# A nanobody interface on a Methanosphaera DUF5655 protein

The target is a DUF5655 domain-containing protein from Methanosphaera. Its binding site spans helices, the acidic loop between them and neighbouring strands.

Target sequence: MTYGDKSIVEIIGDDEYPLCEMFNKLISRIDSKTSNVVKQINDDEIIYSNRNMEFAKIIPEEDHVKVIVEVPYDRIIDLSGRCSVEKFAGYNETDLVSFNITNQMDMQYAVSMYDQAYTYVKRLKL

Starting nanobody (VHH) sequence: EVQLVESGGGLVQAGGSLRLSCVASGITSGNNALAWYRQPPGNERDWVATIASTYTTYADSVKGRFTVSRDNAKNTLYLQMNSLEPEDTATYYCWDFVENIWGQGTLVTVSS

Residues are numbered sequentially along each chain, without an antibody numbering scheme. All structures and effects on binding are computational predictions rather than measurements.

In the starting design, the binder's framework lies along one target helix, where binder E44 and D46 form salt bridges with target R29 and K25, respectively. CDR2 meets the region around target G13, and CDR3 reaches between the helices and strands.

## CDR3 and CDR2 against the helices

In the model, N100→H in CDR3 renders the binder far less sticky toward the target. Binder N100 rests against target D31 and hydrogen-bonds to its backbone, whereas the histidine variant cannot be placed reliably. The ring may be too bulky for this spot, and asparagine stays.

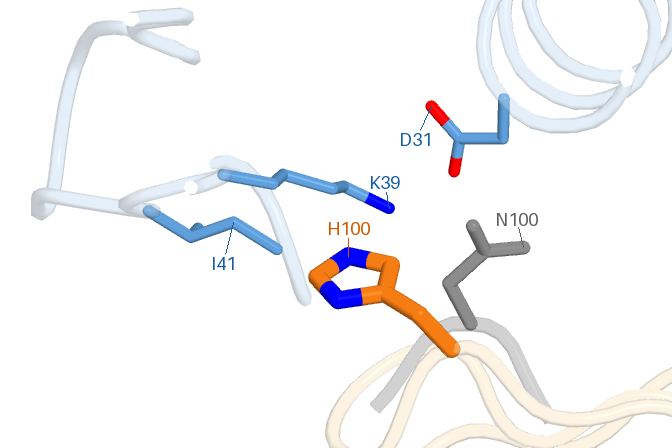
N100→H is overlaid on the earlier pose near target D31, K39 and I41, with the old side chain gray, the new one orange and target residues blue. The close-ups each come from a single predicted structure, whose polar contacts are dashed; some don't hold up in repeat predictions, and the text doesn't count them.

T50→G in CDR2 is predicted to leave the binder holding the target much less tightly. Threonine touches target I12 and G13 and hydrogen-bonds to N24. Glycine has no side chain for either role, which may explain why no dependable pose emerges. The substitution is dropped.

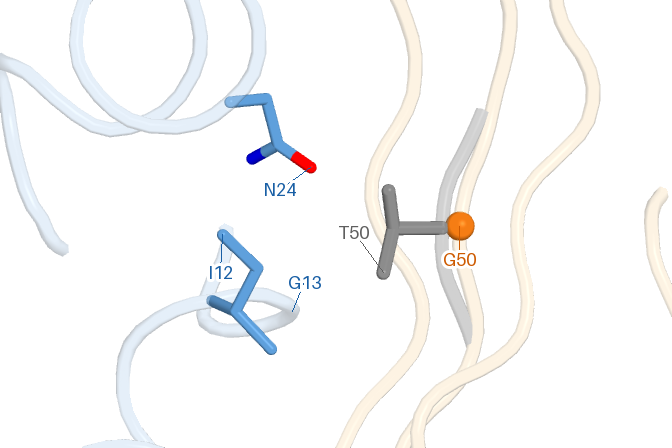
T50→G is overlaid on the earlier pose beside target I12, G13 and N24.

Benchmarked against the best design so far, still the starting sequence, the F97→L variant ranks far lower for predicted binding. Binder F97, in CDR3, sits in a hydrophobic patch of target I8, I12, I27, I41 and I46, while its backbone hydrogen-bonds to target K39. Leucine is also nonpolar but probably fills too little of this space. The modelled complex becomes uncertain, and phenylalanine stays.

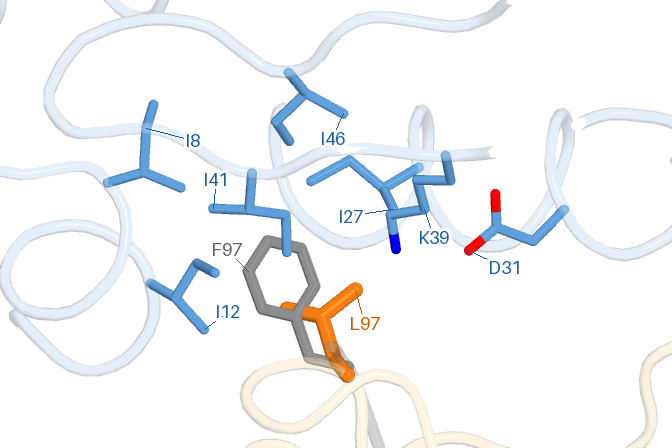
F97→L is shown among target I8, I12, I27, I41 and I46.

Introducing N100→R brings a steep decline in computed binding. Asparagine's hydrogen bond to the target D31 backbone gives way to an unresolved interface. Although arginine could in principle pair with aspartate, this result and the histidine one suggest that size matters more here than charge. Arginine is not retained.

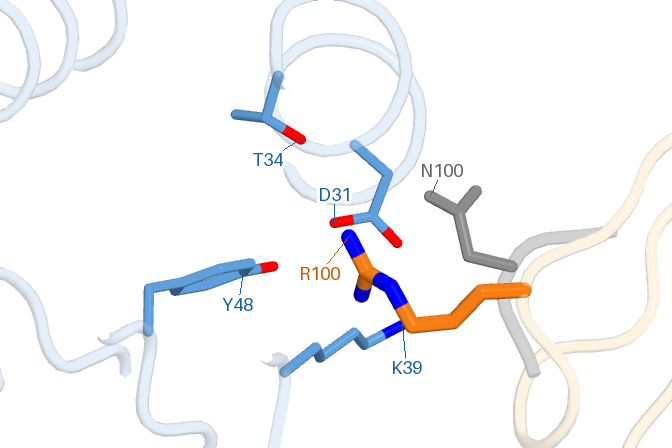
N100→R is overlaid on the earlier pose near target D31, T34, K39 and Y48.

In the T50→I variant, predicted recognition of the target is much poorer. Isoleucine keeps threonine's branched shape but lacks the hydroxyl available to target N24, and no clear binding mode results. Taken with glycine, this suggests a need for a compact side chain that both packs and hydrogen-bonds. The starting design stands.

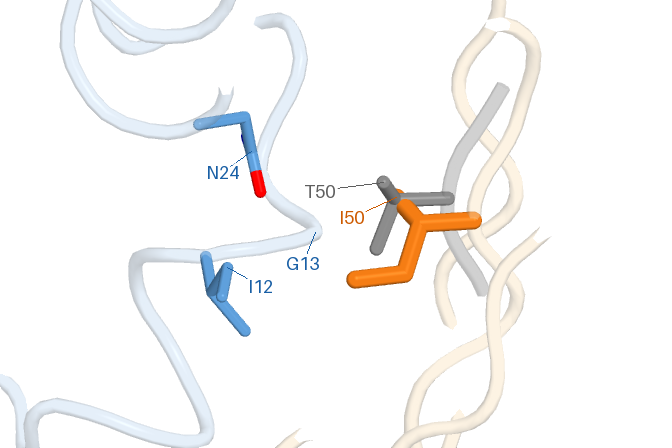
T50→I is shown beside target I12, G13 and N24.

## The acidic loop and its surroundings

T57→S in CDR2 renders the modelled binder stickier toward the target. Threonine lies against target G13, D15 and C20. Serine gives up C20 but adds hydrogen bonding to the G13 backbone, including a link between the main chains. Elsewhere, binder W47 reaches target C20, binder A52 meets target V9, and the backbone of binder Y58 bonds to target D15. Removing a methyl group plausibly lets CDR2 settle closer, and S57 is carried forward.

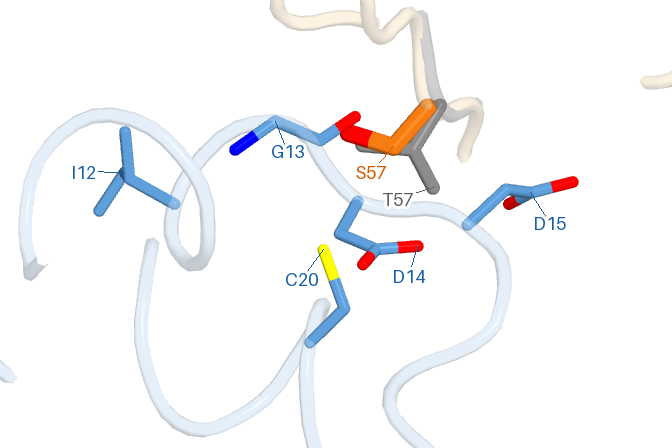
T57→S is shown with target I12, G13, D14, D15 and C20.

S57→L is expected to leave the binder gripping the target far less tightly. Serine fits closely against target G13 and D15, while the leucine variant has no trustworthy placement. A larger, nonpolar group probably obstructs the approach to the target backbone, consistent with serine's advantage over threonine. Serine stays.

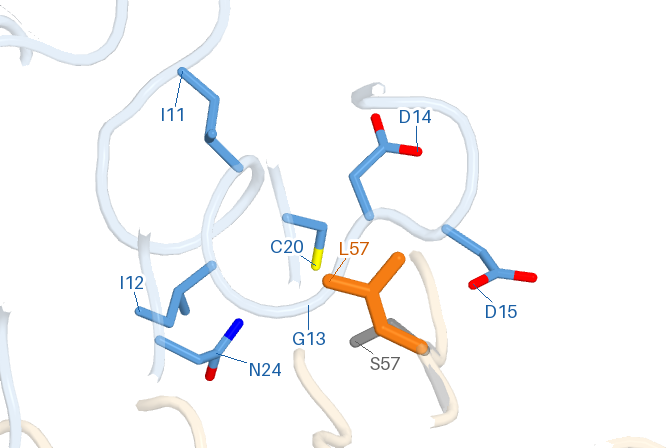
S57→L is overlaid on the earlier pose near target G13, D14, D15 and C20.

Against the best design so far, a variant combining Y55→D, T56→V and F97→Y ranks far lower for computed binding. Beforehand, binder Y55 in CDR2 touches target K6, E10, G13 and D14, binder T56 pairs backbones with target G13, and binder F97 occupies the isoleucine patch. The variant's own contacts cannot be assigned. Aspartate might repel the nearby acids, or the new tyrosine hydroxyl might be costly to bury, but the effects cannot be separated. All three substitutions are discarded.

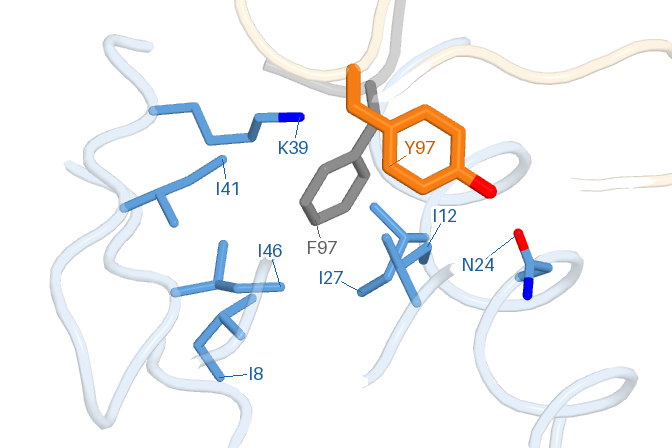
F97→Y is overlaid on the earlier pose among target I8, I12, N24, I27, I41 and I46.

## The strand edge and the CDR2 tip

Introducing N100→S brings an improvement in predicted binding. Where asparagine bonds to the backbone of target D31, serine hydrogen-bonds to both D31 and K39 and still rests against D31. Binder W47 loses its contact with target C20. A short hydroxyl side chain seems to link helix and strand in a space that suits neither histidine nor arginine. S100 joins the design.

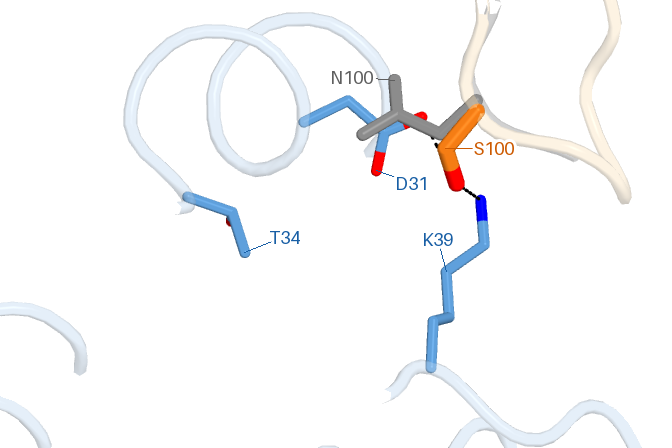
N100→S is shown with target D31, T34 and K39.

In the V98→F variant, modelled recognition of the target is essentially unchanged. This CDR3 valine touches target I41, and phenylalanine also reaches V9. Meanwhile, binder Y55 loses contact with target D14, and binder S57 loses a hydrogen bond to the target G13 backbone. The gains and losses may cancel, and valine is kept.

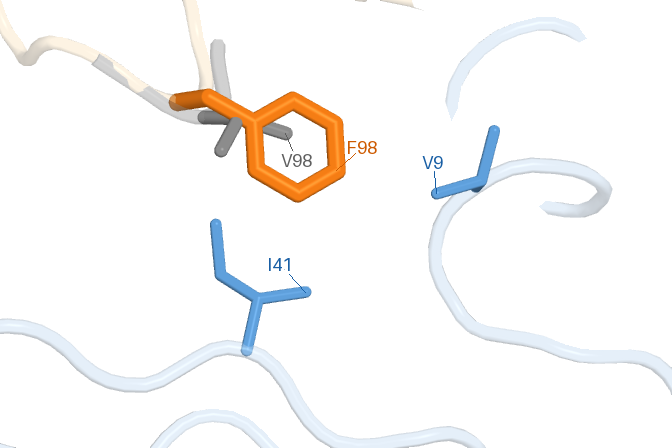
V98→F is shown beside target V9 and I41.

By prediction, S53→L in CDR2 renders the binder much less sticky toward the target. Serine makes no consistent target contact, and the leucine variant cannot be positioned with confidence, so the contacts do not explain the result. An effect on loop shape is possible. Serine is retained.

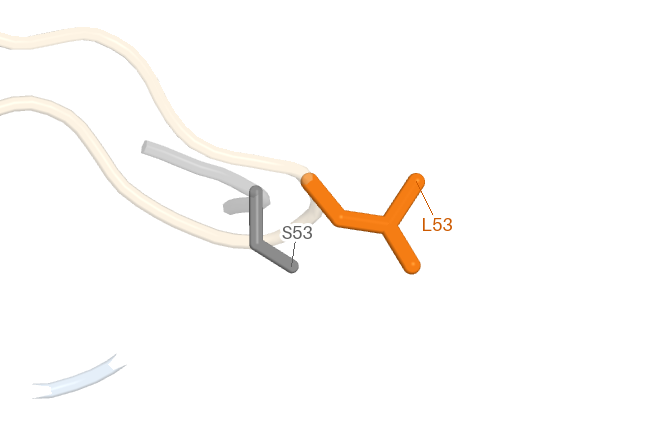
S53→L is shown with no target residue near enough to be drawn.

## The isoleucine patch and target N24

F97→W is predicted to leave the binder holding the target more tightly. Tryptophan keeps the contacts with target I12, I27, I41 and I46 and the backbone bond to K39. It trades target I8 and V9 for F23 and N24, and hydrogen-bonds to N24. The indole probably fills the patch more fully while offering its NH to a polar neighbour.

Around it, binder E44 regains its salt bridge with target R29, binder A52 touches target I12, and binder Y55 bonds to target E10. Binder W47 loses its hydrogen bond to target N24, while binder T50 and Y55 lose contact with target G13 and D14, respectively. W97 is carried forward.

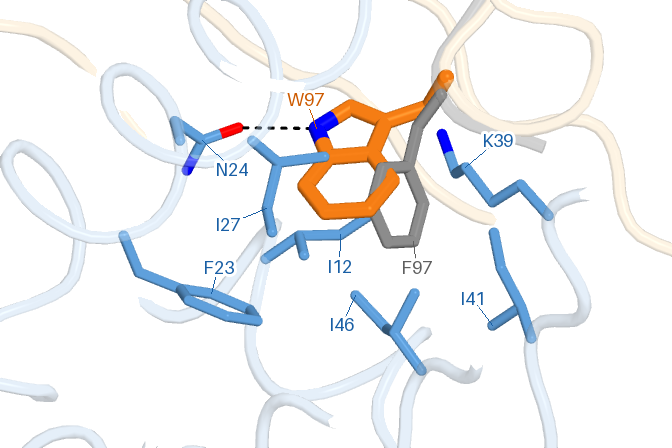
F97→W is shown among target I12, F23, N24, I27, K39, I41 and I46.

Compared with the best design so far, the variant carrying T50→R, Y55→F and T56→V ranks far lower for predicted binding. The original CDR2 residues hydrogen-bond to target N24, E10 and G13, respectively, and their replacements yield no reliable complex. Crowding by arginine would fit the other results at binder position 50, although no single substitution can be blamed. None is kept.

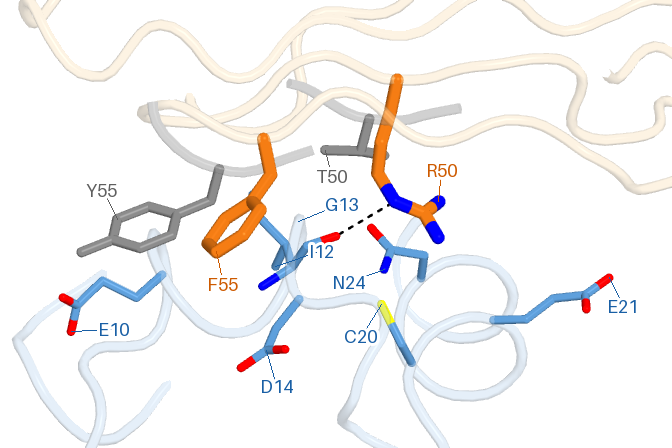
T50→R and Y55→F are shown near target E10, I12, G13, D14 and N24.

Introducing W97→M brings a large decline in modelled binding. Tryptophan's broad packing and its bond to target N24 give way to an ill-defined pose. As with leucine, hydrophobicity alone appears insufficient without a large, flat ring. Tryptophan stays.

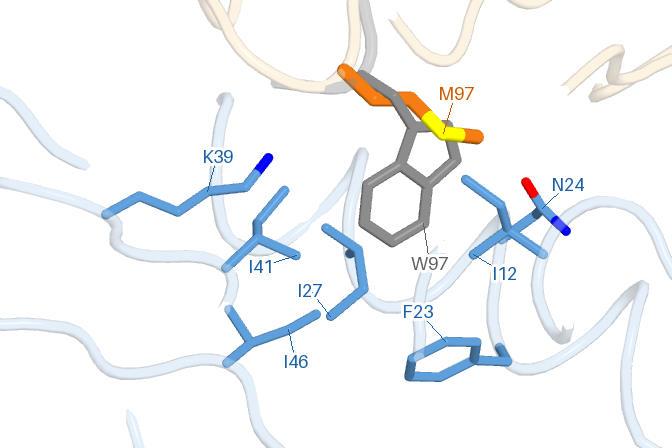
W97→M is overlaid on the earlier pose among target I12, F23, N24, I27, I41 and I46.

## The flank along target E10 and D15

In the variant combining Y55→S, Y58→K and E99→N, predicted recognition of the target is better. Binder Y55 lies against target E10 and G13 and bonds to E10, whereas serine only grazes them. Binder K58, in CDR2, preserves the backbone bond to target D15, and CDR3 position 99 has no lasting contact before or after. Binder W97 gains packing against target I8 and loses it against N24, though that hydrogen bond remains. A more positive binder may suit this acidic surface, but no substitution is tested alone. All three are carried forward.

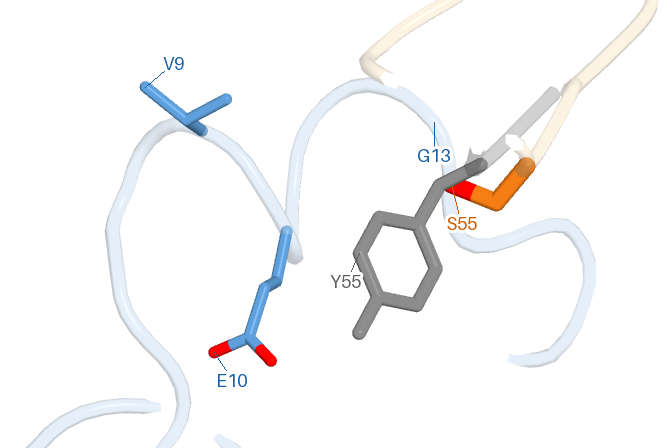
Y55→S is shown near target V9, E10 and G13.

K58→N is expected to leave the binder holding the target about as tightly. Both residues bond to target D15 through their backbone, and binder W97 gains packing against target K39. This suggests that the positive charge at binder position 58 is dispensable. Lysine is retained.

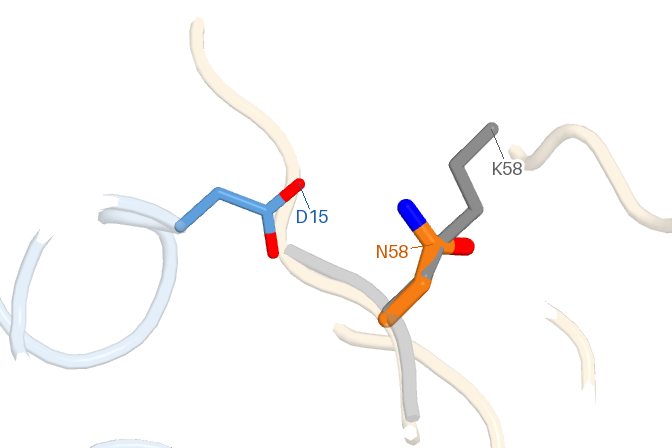
K58→N is shown beside target D15.

## The whole interface

The best design overall carries Y55→S, T57→S, Y58→K, F97→W, E99→N and N100→S. It ranks far above the starting design for predicted binding, and its interface is modelled with confidence.

Final sequence: EVQLVESGGGLVQAGGSLRLSCVASGITSGNNALAWYRQPPGNERDWVATIASTSTSKADSVKGRFTVSRDNAKNTLYLQMNSLEPEDTATYYCWDWVNSIWGQGTLVTVSS

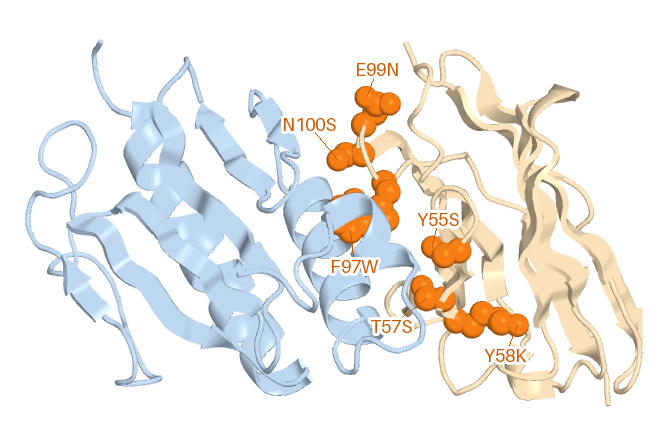
The final complex is shown with the target pale blue, the binder pale orange and side chains that differ from the start as orange spheres.

The predictions favor a large aromatic residue at binder position 97, with tryptophan the best tested, covering the target's isoleucine patch and bonding to N24. They also favor small hydroxyl side chains where the proteins approach closely: binder T50 by target N24, binder S57 by the backbone around target I12 and G13, and binder S100 between target D31 and K39. Binder Y37, W47 and W95 cover the helix, and binder E44, D46 and K63 pair with target R29, K25 and D15, although these positions are never varied.

Binder positions 58 and 98 tolerate the alternatives tried, and position 55 can do without its ring in at least one combination. The predictions disfavor leucine or methionine at binder position 97, bulky residues at 57 or 100, glycine or isoleucine at 50, and leucine at 53.